# Reshaping a nanobody against dihydrofolate reductase

The starting design was a nanobody that sat with its third binding loop, CDR3, along a strand of its target, dihydrofolate reductase.

Target: MAHVIGDRVRTLVDAPAGWPGAASFPAGTEGTVSGLPVKPSTDYGVVLDGDPDQLPASYEPDEITAAD

Starting nanobody: QVQLQESGGGLVQPGGSLRLSCAASGFTFSDYAMYWVRQAPGEGREWVSVIFWGGDLTYYADSVKGRFTIARDNVKNTLYLLMDSLKSDDTAVYYCAASLGWSPRHLGSAHWGQGTQVTVSS

Here is the predicted structure of the unmutated complex.
């Protein structure tokens, strides 16, 4: 599944409080794709709704899905 | 083997400045997001700043915005933190860290340096 910058997505895994993006975000949190994979990583950068730091959190393609 | 070595820490008075460096080897530096993280005595680690790949994309914790500047030199494989207007609250061990991809969700997915002590005291 391919995403583009600006896409709304929903996470399929928990993003527990940790390094960086320290706020805890459960699976099902919505966010906006703000970064595309940069090889050798396959991860998207997703800015999660409610993240006070607004950092692009790293999610594998199968860890996010289109938000309806 | 991955190595990160911080330097440039020291004792400085409030309002002073320091420049931290982090020398990197054993990995393709330009592929990694680079972080400064600090840990004050008796506290957990706190992210300070991140700089992605080519250096055009940077983020700062609210507590350091306007006072700290992160930079990287992908030719010399070196990360920098320019710290101005230092406060006693900035006293901590400062670590550099490297992570592939965007911001990691777990502390264990990054490579870490050994840290350099910054002490801000009159």

All structures and outcomes here are a model's predictions, plausible but untested by experiment. Residues are numbered sequentially along each chain, without an antibody scheme.

In CDR3, W102, S103 and R105 made hydrogen bonds around target S58. The nanobody's Y35, V37, W47 and L107 gathered around target W19, while its D31 and L100 met target P40. From CDR2, W53 rested on target V38, and Y59 on target L55 and P56.

## 1. V50→K and P104→L

V50 in CDR2 grazed target L55, and P104 in CDR3 grazed target W19. The calculation strongly disfavored replacing them and found no reliable pose. A partly buried charge or a loosened loop could have been responsible.

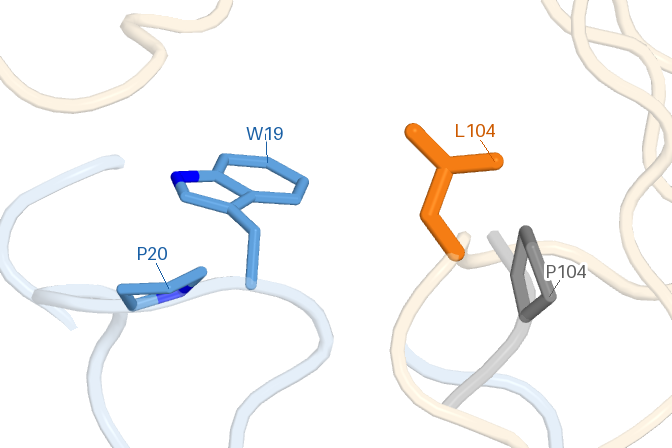
P104→L beside target W19 and P20, with the old side chain gray, the new one orange and target residues blue. Here and below, any dashes link polar atoms that lie close in one sampled model; the text goes by what most predictions agree on, which may be fewer bonds.

## 2. W53→Y and R105→F

The nanobody's W53 lay against target V38. Its R105 touched target A15 and Y59, hydrogen-bonded to the S58 backbone and formed a salt bridge with E63. This design scored far below the start, with no dependable placement. Phenylalanine can make neither polar interaction, though the smaller ring at 53 may also have mattered.

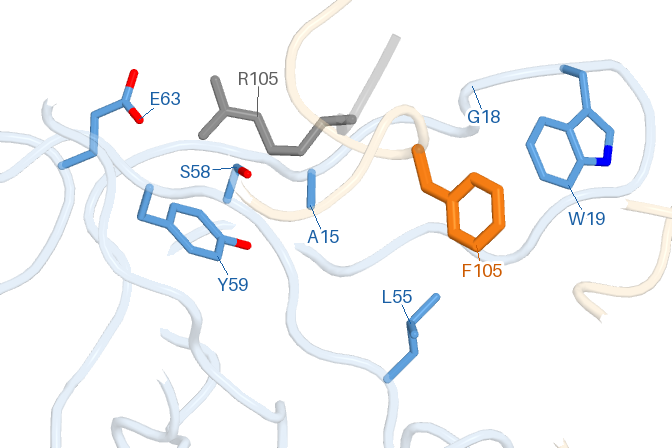
R105→F with target A15, S58, Y59 and E63.

## 3. W102→E and H106→F

In CDR3, W102 nestled against target G35, Y44, G45, P56 and S58 and hydrogen-bonded to the L36 backbone, while H106 brushed target P16. The pair was heavily disfavored, leaving the pose uncertain. A charged glutamate was probably a poor substitute for the broad indole ring, although neither replacement was tested alone.

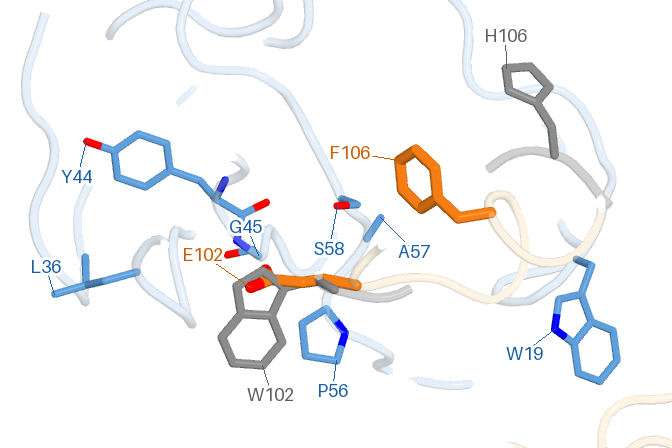
W102→E and H106→F laid onto the earlier pose, near target L36, Y44, P56 and S58.

## 4. S103→G

The backbone of S103 in CDR3 paired with those of target P56 and S58. Glycine here scored far below serine and gave no trustworthy pose. It can form the same backbone bonds, so the likely cost was extra flexibility or the missing side chain.

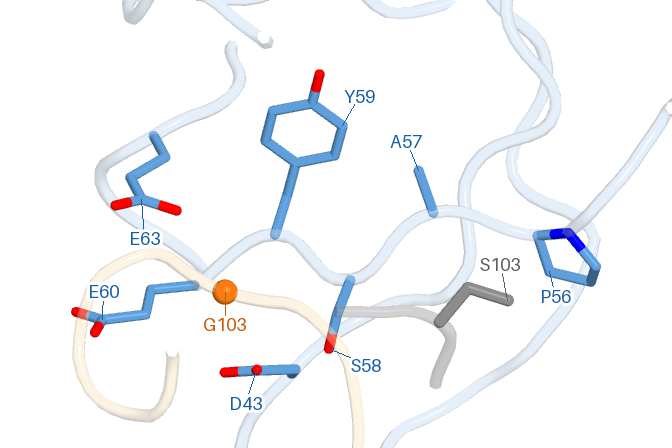
S103→G laid onto the earlier pose, beside target P56, A57 and S58.

## 5. R105→Q and L107→I

R105 carried the salt bridge to target E63, and its CDR3 neighbor L107 leaned on target W19. The calculation sharply disfavored this design, and its position remained unresolved. Glutamine lacks arginine's charge, and isoleucine branches closer to the backbone than leucine. Either difference might have disturbed the fit.

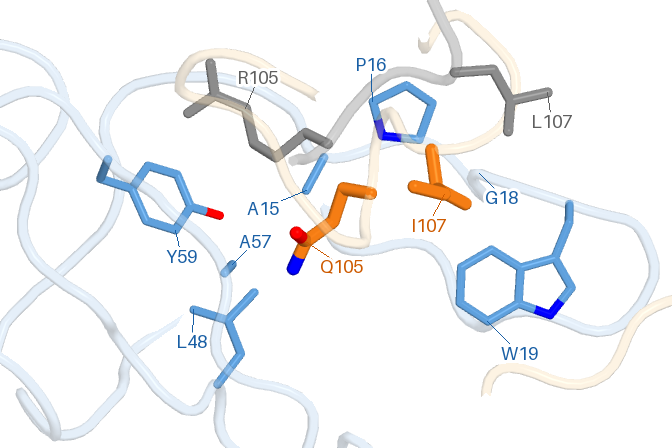
R105→Q and L107→I near target A15, W19 and Y59.

## 6. V50→L and R105→Y

The nanobody's V50 only just reached target L55, whereas its R105 engaged target A15, S58, Y59 and E63. With both replaced, the design scored far below the start and had no convincing pose. Losing the charge pair was again a plausible cause, perhaps compounded by extra bulk at 50.

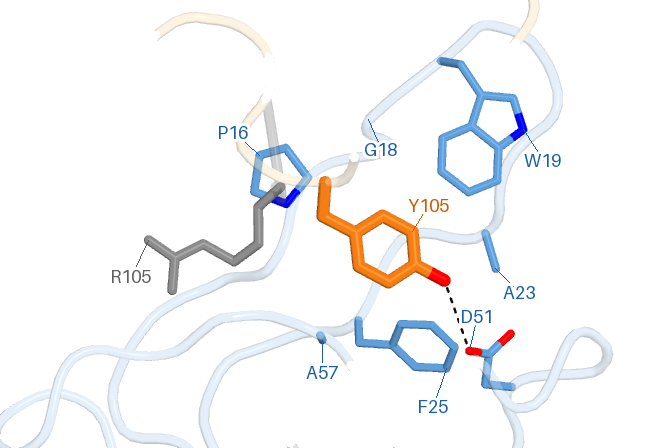
R105→Y among target P16, G18, W19 and A57.

## 7. Y35→P

Y35 in CDR1 pressed against target W19. Proline was strongly disfavored, and the nanobody could not be placed reliably. Besides removing an aromatic contact, proline removes a backbone hydrogen-bond donor and may have distorted the nanobody's own fold.

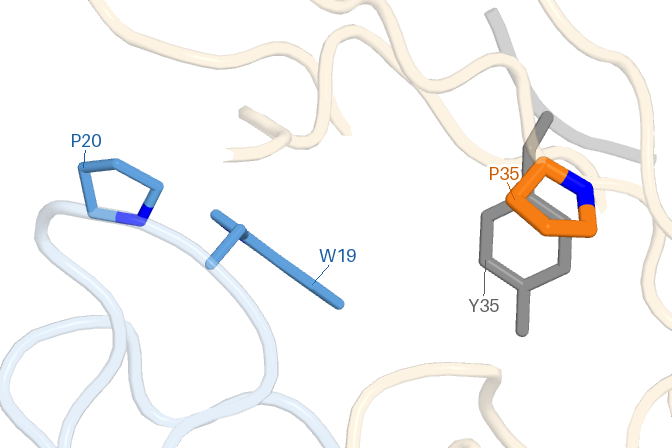
Y35→P beside target W19 and P20.

## 8. L100→M and H106→N

Within CDR3, L100 rested on target P40 and H106 skimmed target P16. The design scored about level with the start and was not kept. M100 preserved the P40 contact, N106 brushed target G18, and R105 gained a hydrogen bond to the backbone of target D14. Methionine apparently offered the proline ring a similar nonpolar surface.

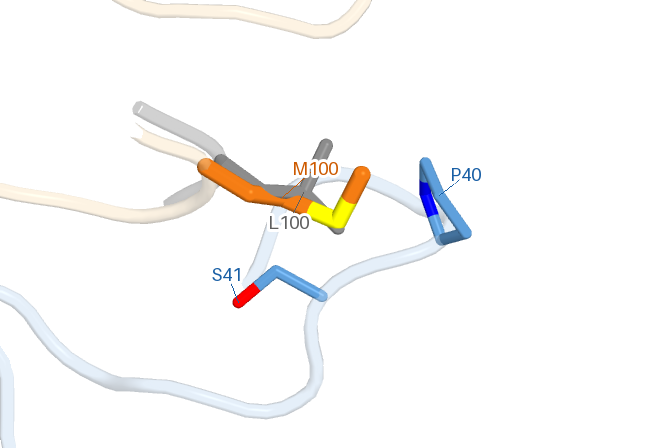
L100→M beside target P40 and S41.

## 9. L100→I and R105→T

L100 covered target P40, while R105 reached across to target E63. Their replacement scored below the start. The pose shifted: I100 only grazed target S58, T105 lightly met target P16, G18 and A57, and L107 came off target W19. The short, neutral threonine could not keep the salt bridge, which probably contributed.

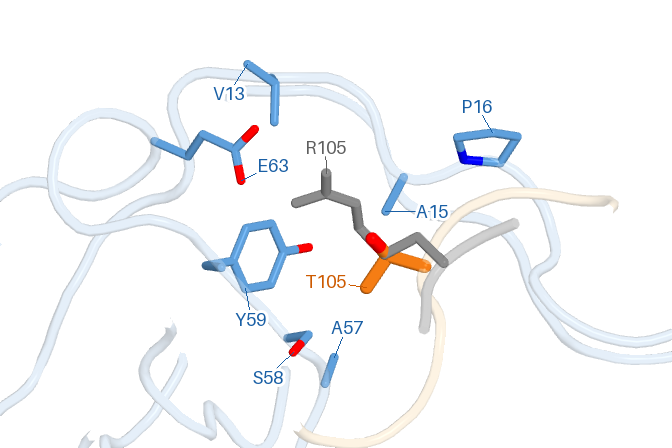
R105→T with target A15, P16, A57 and E63.

## 10. R105→G

This replacement removed the CDR3 side chain that touched target A15 and Y59 and bonded to S58 and E63. The calculation disfavored it. G105 made only faint contact with target P16 and G18, and L107 left target W19. S103 traded its backbone pairing for another bond to target S58, which H106 now also touched. Arginine therefore seemed to help position the loop as well as supply charge.

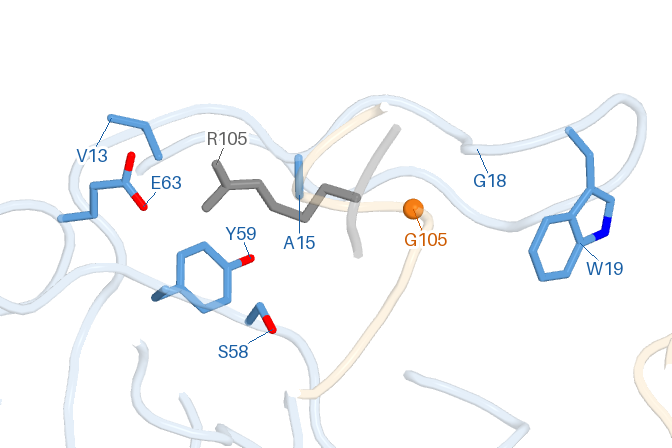
R105→G with target A15, S58, Y59 and E63.

## 11. L100→A and G101→Q

L100 sat on target P40, and the next CDR3 residue, G101, passed lightly over target S41 and S58. This design scored far below the start, with no clear pose. Alanine may have been too small to cover the proline, or glutamine too large for the glycine's place.

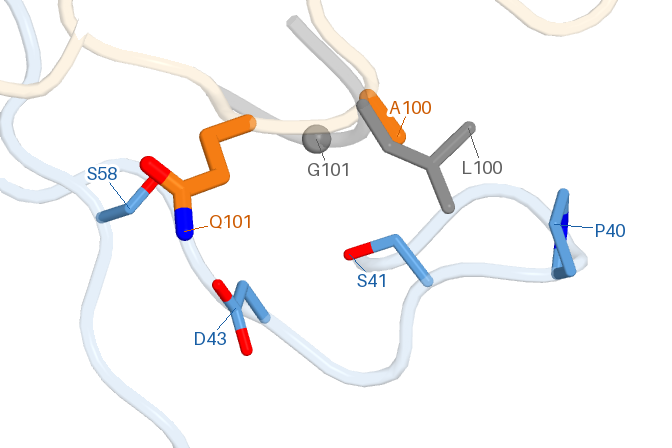
L100→A and G101→Q near target P40, S41, D43 and S58.

## 12. L100→F

Here the CDR3 leucine against target P40 was replaced alone. The calculation showed no real preference, so the start remained the working design. F100 covered target P40 and S41, framework R45 met target P20, and W102 added target D43. The position evidently had room for a ring, but more contacts brought no clear advantage.

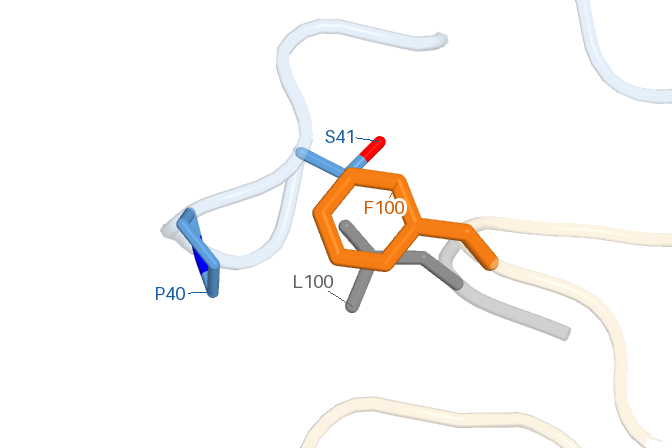
L100→F beside target P40 and S41.

## 13. W102→N and P104→W

W102 filled the patch around target Y44, G45 and P56, while P104 scarcely reached target W19. Moving the loop's tryptophan in this way was heavily disfavored and yielded no credible pose. Asparagine probably left much of that patch uncovered, and the new indole may have crowded the loop.

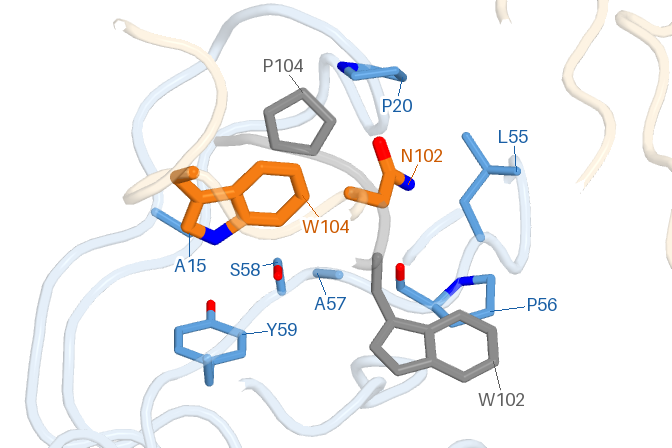
W102→N and P104→W laid onto the earlier pose, near target P20, P56 and S58.

## 14. L107→Y

L107 in CDR3 was part of the cluster around target W19. Tyrosine scored above leucine, and this became the working design. Y107 and framework R45 both settled against target P20. S103 exchanged its backbone pairing for two different hydrogen bonds with target S58, while W102 lost its packing there. An aromatic ring suits proline's nonpolar face, which may explain the gain.

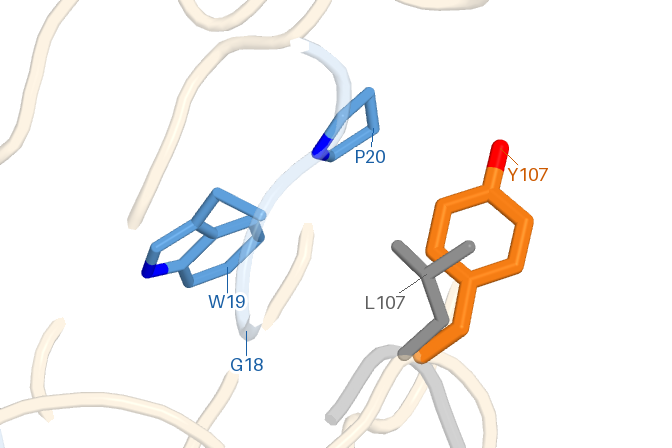
L107→Y with target G18, W19 and P20.

## 15. G54→S and H106→T

G54 in CDR2 had no lasting target contact, and H106 now grazed target A17 and G18. The calculation favored the pair over the working design, and both were carried forward.

Neither new residue touched anything more. Elsewhere, W47 took over from R45 at target P20, S103 met target W19 as Y35 and V37 left it, and nanobody D62 approached the like-charged target D53. These contacts did not readily explain the improvement.

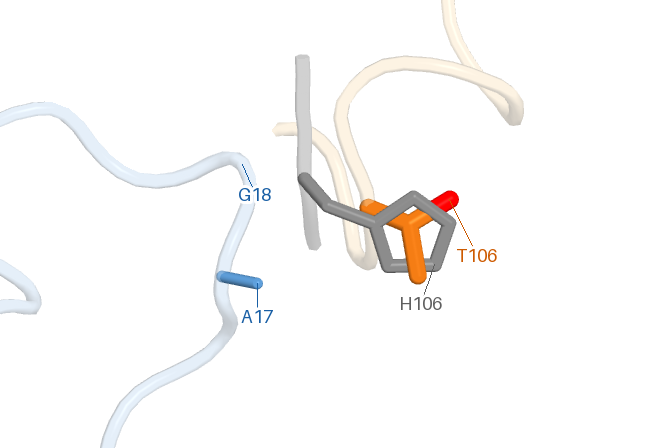
H106→T beside target A17 and G18.

## 16. G101→N and S103→Q

G101 brushed target S41 and S58, while S103 touched target W19 and hydrogen-bonded twice to S58. The result scored far below the working design and lacked a reliable pose. Both replacements added bulk to a stretch of CDR3 that likely had little room for it.

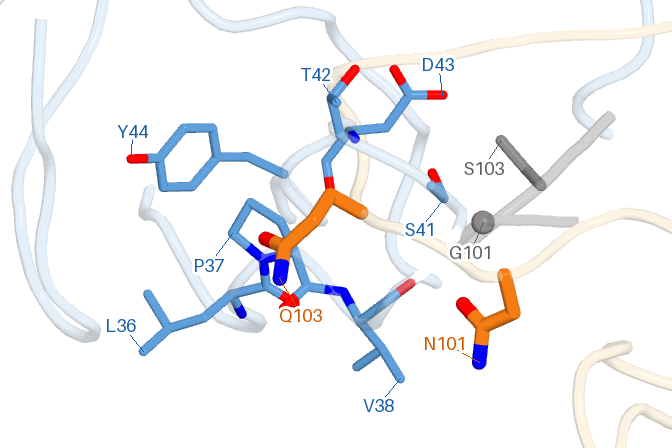
G101→N and S103→Q laid onto the earlier pose, near target L36, V38, S41 and D43.

## 17. L100→N and S103→T

L100 still rested on target P40, and S103 lay against target W19 and S58. This design was disfavored. N100 only skimmed target P40 and S41, while T103 touched target W19 and L55 and restored backbone pairing with P56 and S58. Among other shifts, P104 lost target G18. Poorer nonpolar cover of P40 may have outweighed the added contacts, though threonine's share was not isolated.

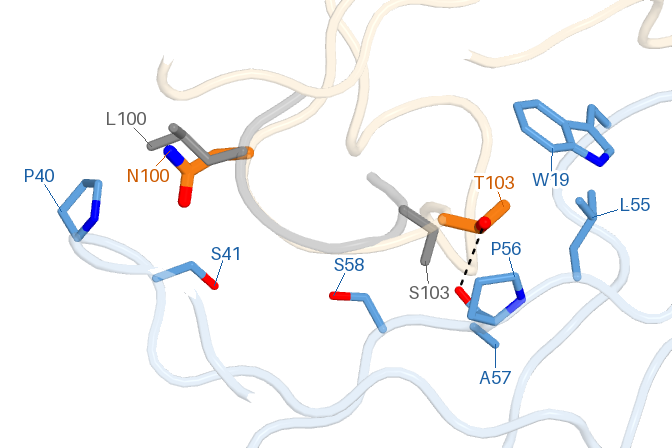
L100→N and S103→T with target W19, P40, P56 and S58.

## 18. F52→Y and P104→I

F52 in CDR2 had no consistent partner, while P104 touched target G18 and shared a backbone hydrogen bond with target W19. The pair scored above the working design and was kept.

I104 lay against both G18 and W19, and Y52 grazed target P56. W47 moved from target P20 to W19 and lost its hydrogen bond to target D53, while nanobody D62 drew away from that aspartate. Fuller packing around W19 and less repulsion could both have helped, but neither replacement could be credited alone.

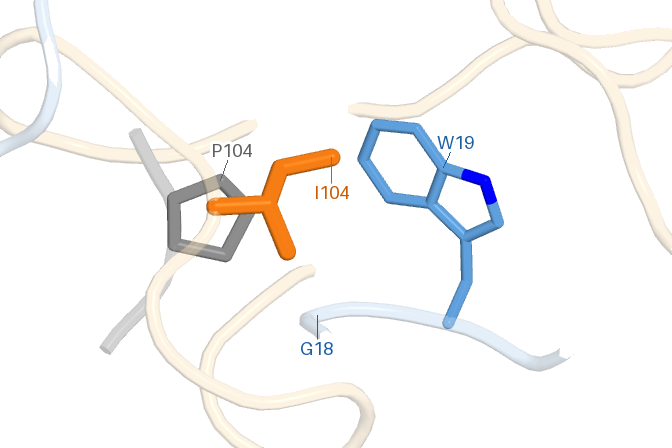
P104→I beside target G18 and W19.

## The resulting nanobody

The best design carried F52→Y, G54→S, P104→I, H106→T and L107→Y. It scored far above the start, with a confidently predicted interface.

Final nanobody: QVQLQESGGGLVQPGGSLRLSCAASGFTFSDYAMYWVRQAPGEGREWVSVIYWSGDLTYYADSVKGRFTIARDNVKNTLYLLMDSLKSDDTAVYYCAASLGWSIRTYGSAHWGQGTQVTVSS

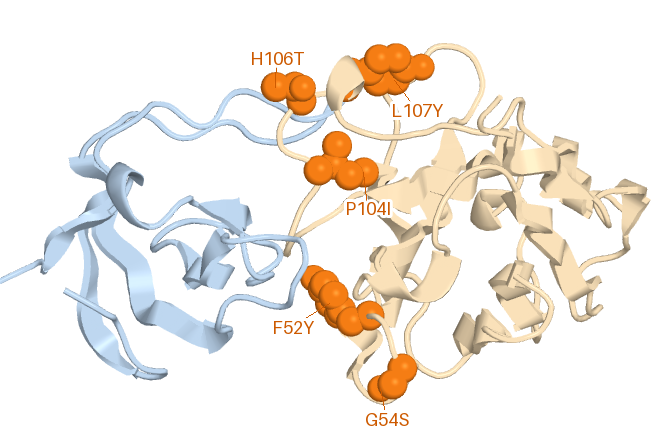
The whole final complex, with the target pale blue, the nanobody pale orange and side chains that differ from the start as orange spheres.

## What this target wants

The predictions favored a CDR3 fitted closely against target P56 to S58: a broad tryptophan at 102, a small hydrogen-bonding serine at 103, and an arginine at 105 to reach target E63. At 100, sizeable nonpolar side chains suited target P40, with leucine, methionine and phenylalanine designs faring alike.

They also favored nonpolar and aromatic cover for target W19. In the final model, the nanobody's I104 and Y107 surrounded it together with framework R45, W47 and W112. Nanobody D31, W53 and Y59 kept their original contacts.

The calculation disfavored glycine at 103 or 105 and proline at 35, each tested alone. Every other design that replaced G101, W102, S103 or R105 also scored lower, although those involved paired replacements. On these predictions, a binder should preserve that core and seek gains at positions facing target G18, W19 and P20.